# Antibody Fv variants against Actinomycetes plastocyanin

The target is plastocyanin from Actinomycetes: MSTLRLSVSLTLAAALLTGCGGGDDAGTDPAGGSDSDVVITIVDFDYDIAGPVEPGSEVTVVNQDEVGHTVTSDEEGLFDVTVAPGQEVSFTAPDEAGEYPFFCIPHPDMVATLVVE

The starting Fv, with heavy (HC) and light (LC) chains each numbered sequentially, is: VH: QVQLQESGPGLVKPSETLSLTCTVSGGSVNTYLHSWIRQPPGKGLEWIGYIFRGEIIEYNPSLKSRVTISVDTAKNQFSLNLNSVTAADTAVYYCARSIFADSGSNPFVAGMEVWGQGTPVTVSS VL: DIVMTQSPLSLPVTPGEPASMSCRSSQSILETRGHSRLDWYLQKPGQSPQLLIYLASNRLSGVSDRFSGSGSGTNFTLKISRVEAEDVGVYYCMQLGQYPWTFGPGTKVDIK

Backbone model:
């Protein structure tokens, strides 16, 4: 008779509340939540893009993960920035309108598209 | 050509910290992706973690609570610290450097092309 | 974690003849852009592993064209068209599609 199964299932549901611990105060600072400046938010190994950007504009990236990531264009040479855990960086959007796929180099399923219009 | 060489003590006492260094020559430690891998005697291989571009670090979850990978740019080295070792940590430890596959428009981290020779570490009283 | 399995675990071979071995992943390692992130390594006796094949089928520069890799998703094959004495060792597959990166248990290739 395994007693592990009964306690693990219920404990895991309660441990979901520890997700709040991962968001310790600094991550929930709503004053920094004046979001018009941040274009790309990285969270849970995924990109959340606020919207299209203008040609040549500054694109601000915030990494909310505890692991570093990149924002690297599929087309070589357009943009490639590294964002350390909890850090913010910026790069310049392409000069021409269009759709620009990008990815995270070490994380193969992290893909997104920057729309320039 | 890039070469890698592991160094560190071959004998570590239980509960202490295993500390290894990999020296990179012919390339920069701050480029590409560098990993630590281990192989217990007579057994298969286990990936421990990597450091990418000297900045992005990822650990095997099975070891994450005990492992630290770091870089020393001035010496062109990257290092492994594994805390609270037991006999189960006895292995040959390898450092390795990955290539990026250029298969068209999307370069990927691909295989570990360059390996060090490996350094045996025994955890024993 | 993705569990990698390899078959056979022991593969006796005759020089000059073909050999084939397989690797299977417990989950698909086909990424969204169509690549399967699978490596093949050879570890000769007393040596470090050496990369043979990456992305399931791409032969590393300098590796003999006697080696070829194939497969996608969960099923992968390494073939040696004509076995030579220096091909003896343990062949490992490794997946890089999901962290942690994991190796198979190896196929030990020996001369009969």
């Amino acid at each position: 008779m395994s007693t592990l199964r009964l306690s693990v299932s219920l404990t895991l549901a309660a441990a979901l509340l520890t997700g709040c611990g991962g968001g310790d105060d600094a991550g929930t600072d709503p004053a920094g939540g004046s979001d018009s400046d941040v274009v790309i938010t990285i969270v849970d190994f995924d990109y959340d893009i606020a919207g299209p950007v203008e040609p040549g504009s500054e694109v601000t990236v915030v990494n909310q993960d505890e692991v570093g990531h990149t924002v690297t264009s599929d087309e070589e040479g357009l943009f490639d920035v590294t964002v350390a855990p909890g850090q913010e960086v910026s790069f310049t959007a392409p000069d021409e309108a269009g759709e620009y796929p990008f990815f995270c180099i070490p994380h193969p399923d992290m893909v997104a598209t920057l729309v320039v219009e | 050509q890039v070469q890698l060489q592991e160094s560190g003590p071959g004998l570590v006492k239980p509960s202490e910290t295993l500390s290894l260094t990999c020296t990179v020559s012919g390339g920069s430690v701050n480029t590409y992706l560098h990993s630590w891998i281990r192989q217990p005697p007579g057994k298969g291989l286990e990936w421990i973690g990597y450091i990418f571009r000297g900045e992005i670090i990822e650990y095997n979850p099975s070891l994450k609570s005990r492992v630290t990978i770091s870089v020393d740019t001035a010496k062109n080295q990257f290092s492994l610290n594994l805390n609270s070792v037991t006999a189960a940590d006895t292995a040959v430890y390898y450092c390795a450097r990955s290539i990026f596959a250029d298969s068209g428009s999307n370069p990927f981290v691909a295989g570990m092309e360059v390996w060090g020779q490996g350094t045996p570490v025994t955890v024993s009283s | 974690d993705i569990v990698m399995t390899q078959s056979p675990l022991s593969l006796p071979v005759t020089p000059g003849e073909p050999a084939s071995m397989s690797c299977r992943s417990s989950q698909s390692i086909l990424e969204t852009r169509g690549h399967s992130r699978l490596d093949w390594y050879l570890q000769k006796p007393g040596q470090s592993p050496q990369l043979l094949i990456y992305l399931a089928s791409n032969r590393l520069s300098g590796v003999s064209d006697r080696f070829s890799g194939s497969g996608s998703g969960t099923n992968f094959t390494l073939k040696i068209s004509r076995v030579e004495a220096e091909d003896v060792g343990v062949y490992y597959c490794m997946q890089l599609g999901q962290y942690p990166w994991t190796f198979g248990p190896g196929t030990k290739v020996d001369i009969k």

All structures and binding effects described here are inferred by computation, not observed experimentally.

## 1. HC Glu58Phe and LC Leu96Met

In the starting design, the first parent sequence, HC Glu58 in CDR-H2 hydrogen-bonds to target His107, and LC Leu96 in CDR-L3 grazes target Pro108. The pair has essentially no predicted effect on binding, and the parent sequence stays.

HC Phe58 packs against target Phe45 and Val67, while LC Met96 makes no stable contact. HC Tyr50 and LC Tyr99 gain hydrogen bonds to target His107, which may replace the lost one.

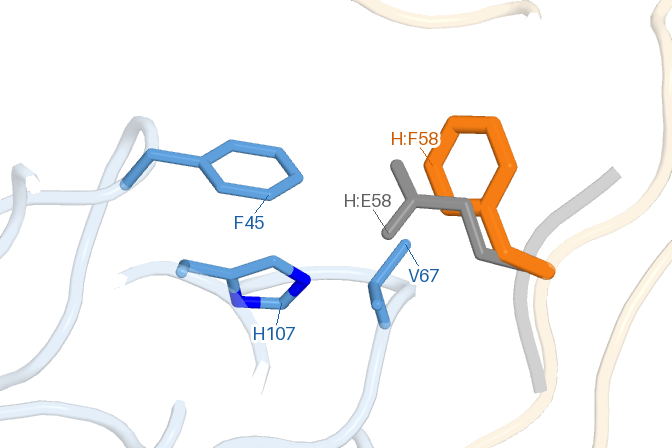
HC Glu58Phe with target Phe45, Val67 and His107, showing the old side chain in gray, the new one in orange and target residues in blue. Here and below, any dashes link polar atoms that lie close in one sampled model; the text goes by what most predictions agree on, which may be fewer bonds.

## 2. HC Glu58Leu and LC Tyr99Phe

HC Glu58 bonds to target His107, while LC Tyr99 in CDR-L3 packs against that histidine and hydrogen-bonds to the target Pro106 backbone. According to the structural model, the mutations leave binding about the same, and neither is kept.

HC Leu58 contacts target Val67, and LC Phe99 retains the histidine packing without the hydroxyl's bond. HC Tyr50 again bonds to target His107, so the original polar contacts appear replaceable.

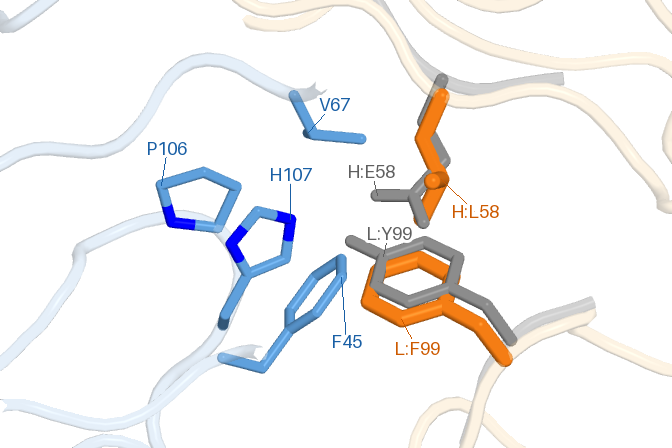
HC Glu58Leu and LC Tyr99Phe with target Phe45, Val67, Pro106 and His107.

## 3. HC Ile56Thr and LC Arg37Pro

HC Ile56 in CDR-H2 rests against target Gly68, His69, Thr82 and Pro106, and LC Arg37 in CDR-L1 against target Pro108. Predicted affinity falls sharply relative to the parent sequence, which is retained.

The smaller, more polar HC Thr56 reaches only target Gly68, and LC Pro37 has no stable contact. Lost packing at either site could be responsible, and proline may also constrain the loop.

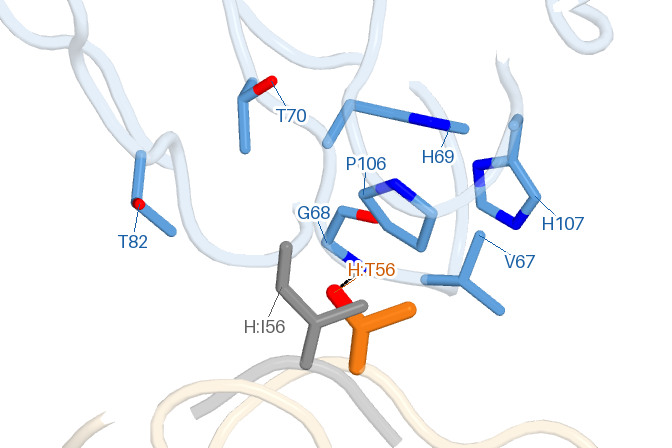
HC Ile56Thr with target Gly68, His69, Thr82 and Pro106.

## 4. HC Glu55Leu and HC Asn106Met

HC Glu55 in CDR-H2 packs against target Thr82, and HC Asn106 in CDR-H3 brushes target Asp74 and Phe103. With these mutations included, the binder is expected to outbind the parent sequence, and both are carried forward.

HC Leu55 keeps the threonine contact, HC Met106 has no stable partner here, and LC Glu31 gains packing on target Pro108. Leucine may cost less to bury than a carboxylate, but the two contributions cannot be separated.

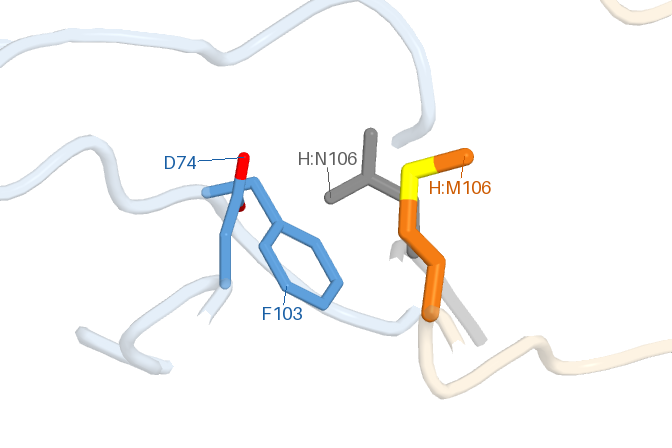
HC Asn106Met with target Asp74 and Phe103.

## 5. HC Phe52Ile and LC Tyr99Gln

HC Phe52 in CDR-H2 lies against target Ile105 and Pro106, and LC Tyr99 engages target Pro106 and His107. The computed effect on binding is neutral, so the parent sequence stands.

HC Ile52 retains only the proline contact, and LC Gln99 just skims that residue. The thinner contacts do not explain the tolerance, but neither aromatic ring seems essential here.

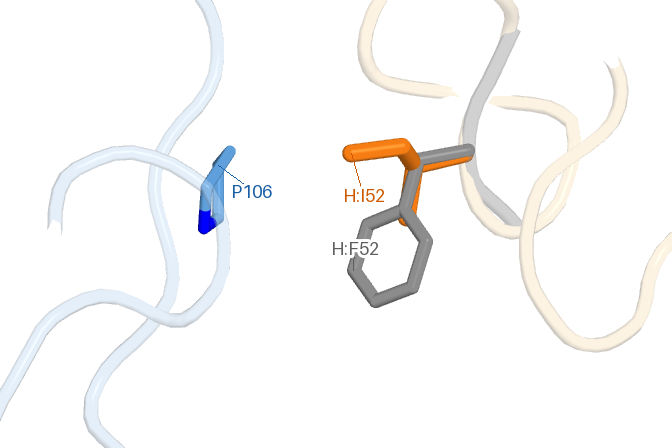
HC Phe52Ile with target Pro106, the old binder superposed on the new pose.

## 6. HC Tyr50Lys and HC Phe52Ile

HC Tyr50 in CDR-H2 lightly touches target Pro106 and His107, beside the HC Phe52 contacts with target Ile105 and Pro106. In the structural model, this pair greatly decreases binding, and it is dropped.

The pose shifts, HC Lys50 and Ile52 touch only target Pro106, and LC Tyr99 loses its hydrogen bond and packing. Since HC Phe52Ile is tolerated in variant 5, lysine is the likelier cause, perhaps because its charge suits the nonpolar proline poorly.

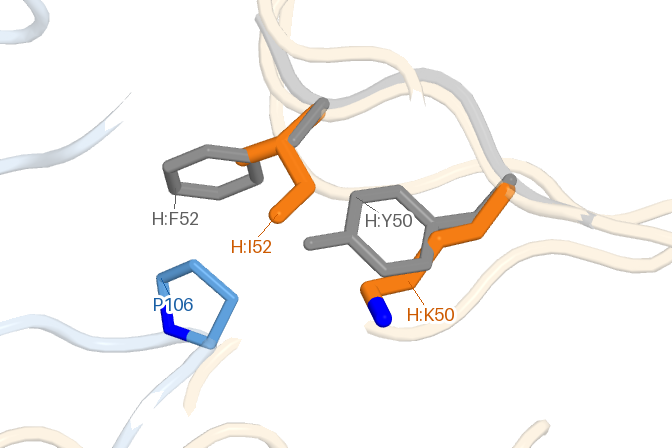
HC Phe52Ile and Tyr50Lys with target Pro106, the old binder superposed on the new pose.

## 7. HC Ile56Val and LC Tyr99Leu

HC Ile56 spans target Gly68, His69, Thr82 and Pro106, while LC Tyr99 meets target Pro106 and His107. This variant has lower predicted affinity than the parent sequence and is set aside.

HC Val56 reaches only target Gly68, and LC Leu99 scarcely meets target His107, although HC Phe52 gains target Thr70. Other replacements of LC Tyr99 are tolerated, which points tentatively to the shortened HC side chain.

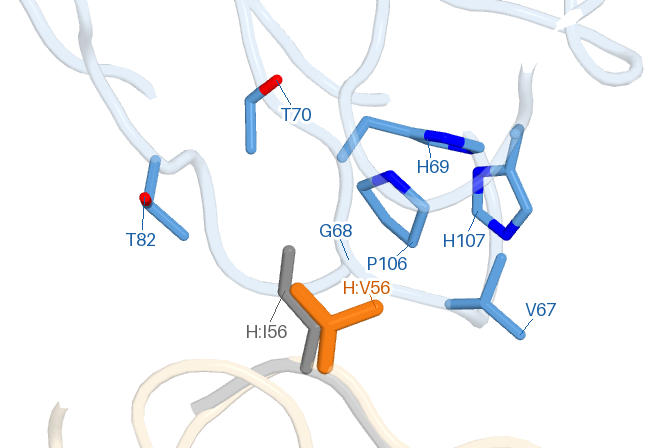
HC Ile56Val with target Gly68, His69, Thr82 and Pro106.

## 8. HC Arg53Lys, HC Phe100Glu and LC Gly97Ala

HC Arg53 in CDR-H2 forms a salt bridge with target Asp80 and a hydrogen bond to target Thr82. HC Phe100 in CDR-H3 packs against target Ile105, and LC Gly97 in CDR-L3 has no stable contact. With these mutations, the binder is expected to underperform the parent sequence, which remains.

HC Lys53 preserves only the salt bridge, and neither HC Glu100 nor LC Ala97 engages the target. The pose shifts, bringing LC Glu31 near the like-charged target Asp109. Lost bonding, lost nonpolar packing and repulsion may all contribute.

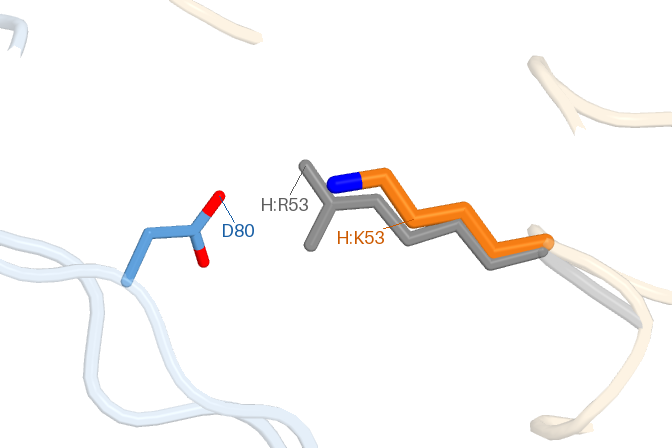
HC Arg53Lys with target Asp80, the old binder superposed on the new pose.

## 9. HC Thr31Asp and LC Thr32Val

HC Thr31 in CDR-H1 has no stable contact, whereas LC Thr32 in CDR-L1 hydrogen-bonds to target Asp109 through its backbone and side chain. The predicted effect is favorable, and this variant becomes the parent sequence.

LC Val32 keeps the backbone bond and packs against target Asp109 and Val111. HC Tyr50 and Glu58 gain packing on target Pro106 and His107, respectively, though LC Glu31 sits near target Asp109. Added packing plausibly helps, but HC Asp31 could act indirectly despite making no stable contact.

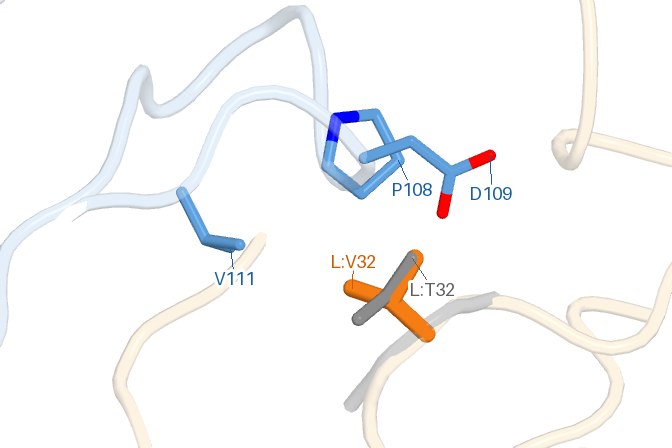
LC Thr32Val with target Pro108, Asp109 and Val111.

## 10. HC Tyr50Asn, HC Arg53Ser and LC Tyr99Trp

HC Tyr50 packs against target Pro106, HC Arg53 binds target Asp80 and Thr82, and LC Tyr99 engages target Pro106 and His107. According to the model, the combination strongly reduces binding, and the parent sequence is unchanged.

No new residue makes a stable contact, the pose moves, and LC Arg33 loses its bond to the target Pro108 backbone. Removing polar and nonpolar anchors together probably unseats the binder.

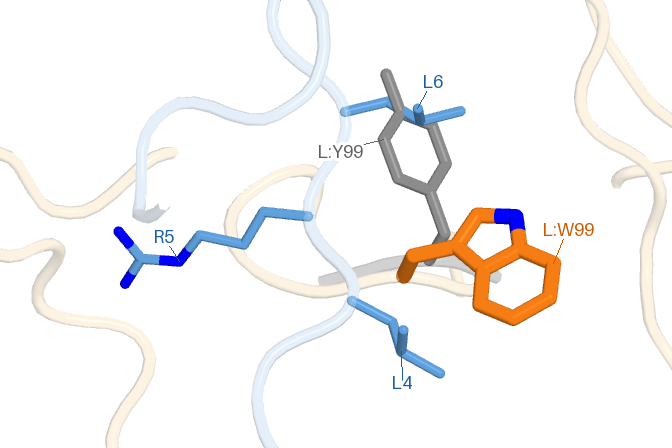
LC Tyr99Trp with target Leu4, Arg5 and Leu6, the old binder superposed on the new pose.

## 11. HC Ser105Thr, LC Glu31Ser and LC Gly97Leu

HC Ser105 in CDR-H3 and LC Gly97 lack stable contacts, and LC Glu31 in CDR-L1 lies near the similarly charged target Asp109. Computed affinity roughly matches that of the parent sequence, which is kept.

HC Thr105 grazes target Asp74 and Glu75, LC Ser31 target Asp109, and LC Leu97 target Pro108 and Asp109. These contacts are probably too light to matter, and removing the like charge brings no evident gain.

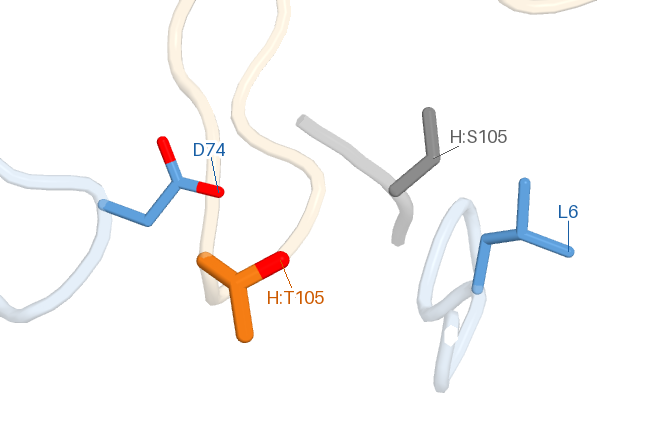
HC Ser105Thr with target Leu6 and Asp74, the old binder superposed on the new pose.

## 12. HC Ile99Met, HC Phe100Trp and LC Arg37Tyr

HC Ile99 in CDR-H3 has no stable contact, HC Phe100 packs against target Ile105, and LC Arg37 against target Pro108. Carrying these mutations, the binder is predicted to outbind the parent sequence, and all three are adopted.

HC Trp100 and LC Tyr37 keep the same partners, and HC Met99 remains unengaged. As the pose shifts, LC Leu30 replaces LC Val32 against target Asp109, and the LC Glu31 charge conflict disappears. Broad aromatic faces may cover the target's isoleucine and proline better, although no single mutation can be credited.

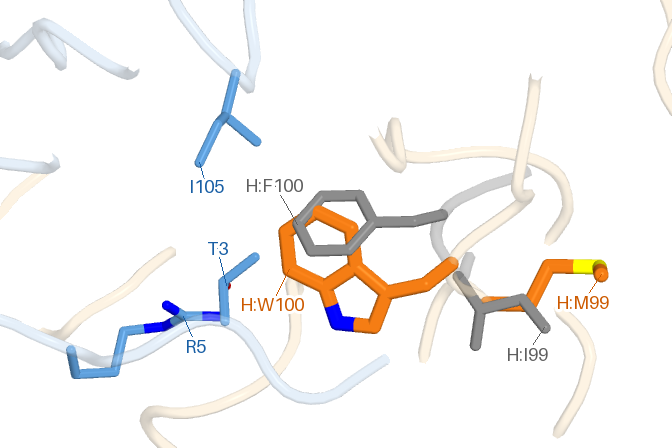
HC Phe100Trp and Ile99Met with target Thr3, Arg5 and Ile105.

## 13. HC Ser105Thr and LC Gly97Leu

HC Ser105 now brushes target Asp74 and Glu76, while LC Gly97 still has no stable partner. The predicted effect is negligible, and the parent sequence stays.

HC Thr105 makes the same light contacts, and LC Leu97 skims target Pro108 and Asp109. The pose shifts, restoring both the LC Val32 backbone bond to target Asp109 and the LC Glu31 charge conflict, which may offset each other.

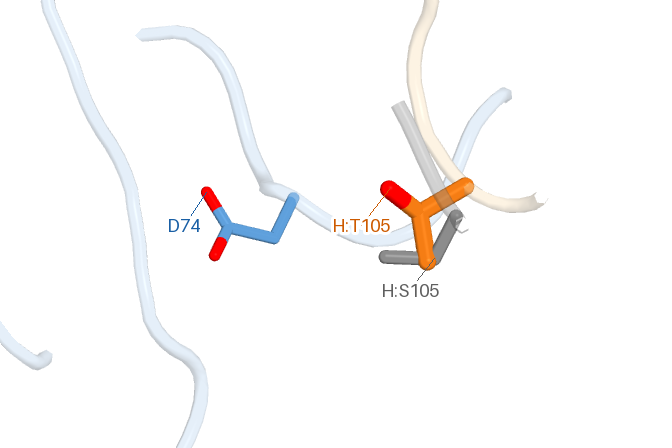
HC Ser105Thr with target Asp74.

## 14. HC Phe52Ile, HC Arg53Trp and HC Ile56Thr

HC Phe52 covers target Ile105 and Pro106, HC Arg53 binds target Asp80 and Thr82, and HC Ile56 meets target Gly68, His69, Thr82 and Pro106. The model indicates much weaker binding, and the variant is discarded.

No reliable pose emerges, so new contacts cannot be assigned. Given the earlier tolerance of HC Phe52Ile, losing the arginine's charge and the HC Ile56 packing is the likelier explanation.

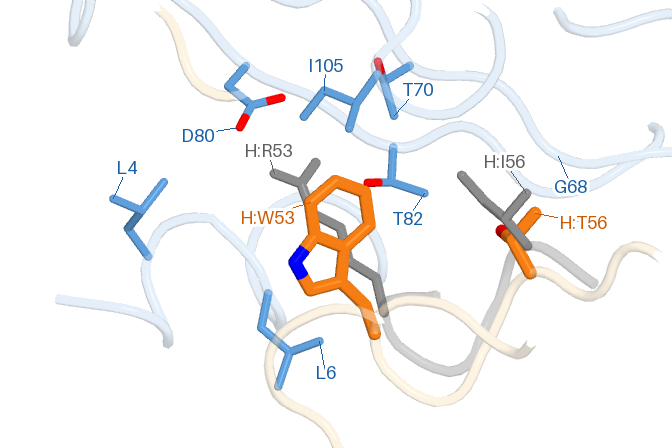
HC Arg53Trp and Ile56Thr with target Gly68, Thr70, Asp80 and Thr82.

## 15. HC Leu33His and HC Ile56Leu

HC Leu33 in CDR-H1 grazes target Pro106, which HC Ile56 contacts along with target Gly68, His69 and Thr82. Predicted affinity is far below that of the parent sequence, and neither mutation is retained.

HC His33 brushes target Ile105, and HC Leu56 keeps only target Gly68 and Thr82. The pose shifts, and HC Tyr50 and Glu58 lose contacts. Isoleucine's shape may matter as well as its size, though the histidine could share responsibility.

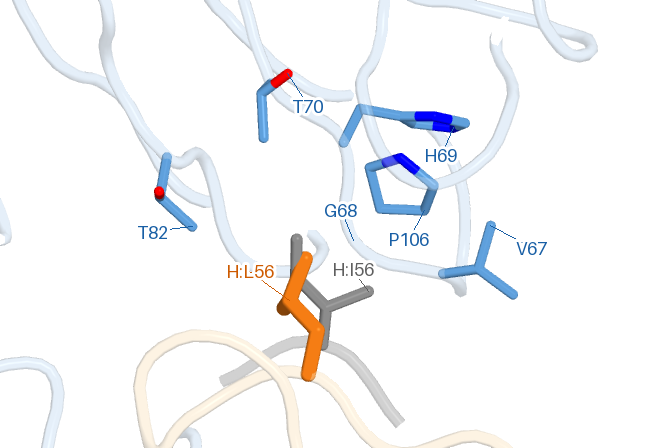
HC Ile56Leu with target Gly68, His69, Thr82 and Pro106.

## 16. HC Arg53His and HC Ser105Ile

HC Arg53 pairs with target Asp80 and bonds to target Thr82, while HC Ser105 lightly touches target Asp74 and Glu76. With this pair included, the binder is expected to fall far short of the parent sequence, which stands.

HC His53 keeps the threonine bond and contacts target Leu6, but the salt bridge is gone. HC Ile105 packs against target Asp74. Shorter and mostly neutral, histidine probably cannot replace arginine, although a nonpolar group against aspartate may add to the cost.

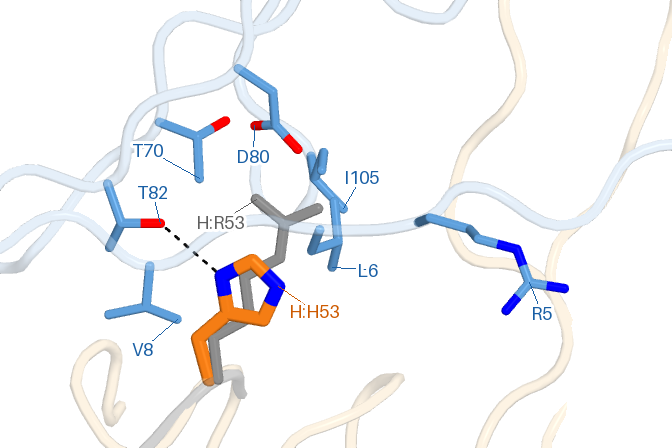
HC Arg53His with target Leu6, Asp80 and Thr82.

## Final design

The best design is variant 12, combining HC Thr31Asp, Glu55Leu, Ile99Met, Phe100Trp and Asn106Met with LC Thr32Val and Arg37Tyr. Its interface is confidently modelled, and its predicted binding far exceeds that of the starting design.

Its sequence is: VH: QVQLQESGPGLVKPSETLSLTCTVSGGSVNDYLHSWIRQPPGKGLEWIGYIFRGLIIEYNPSLKSRVTISVDTAKNQFSLNLNSVTAADTAVYYCARSMWADSGSMPFVAGMEVWGQGTPVTVSS VL: DIVMTQSPLSLPVTPGEPASMSCRSSQSILEVRGHSYLDWYLQKPGQSPQLLIYLASNRLSGVSDRFSGSGSGTNFTLKISRVEAEDVGVYYCMQLGQYPWTFGPGTKVDIK

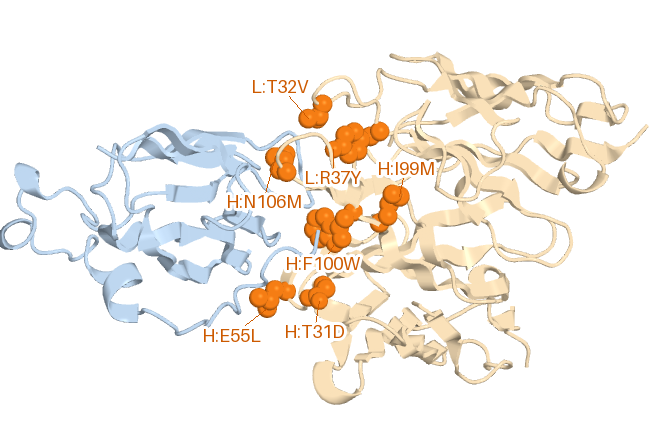
The final complex, with the target pale blue, the binder pale orange and side chains that differ from the start as orange spheres.

## What the predictions favor

The predictions favor a CDR-H2 with arginine at HC 53, reaching both target Asp80 and Thr82, and isoleucine at HC 56, fitting against target Gly68, His69, Thr82 and Pro106. Every variant that replaces either has weaker predicted binding, though always alongside other mutations.

Around these anchors, the models favor aromatic and nonpolar side chains: HC Tyr50 on target Pro106, HC Trp100 on target Ile105, LC Tyr37 on target Pro108 and HC Leu55 on target Thr82. In the final complex, HC Met106 also packs against target Asp74 and Phe103, and LC Arg33 forms a salt bridge with target Asp74. HC 52, HC 58 and LC 99 contact the target but tolerate some substitution.

The predictions argue against even conservative changes at HC 53 and 56. More tentatively, they disfavor lysine or asparagine at HC 50, glutamate at HC 100, histidine at HC 33 and proline at LC 37.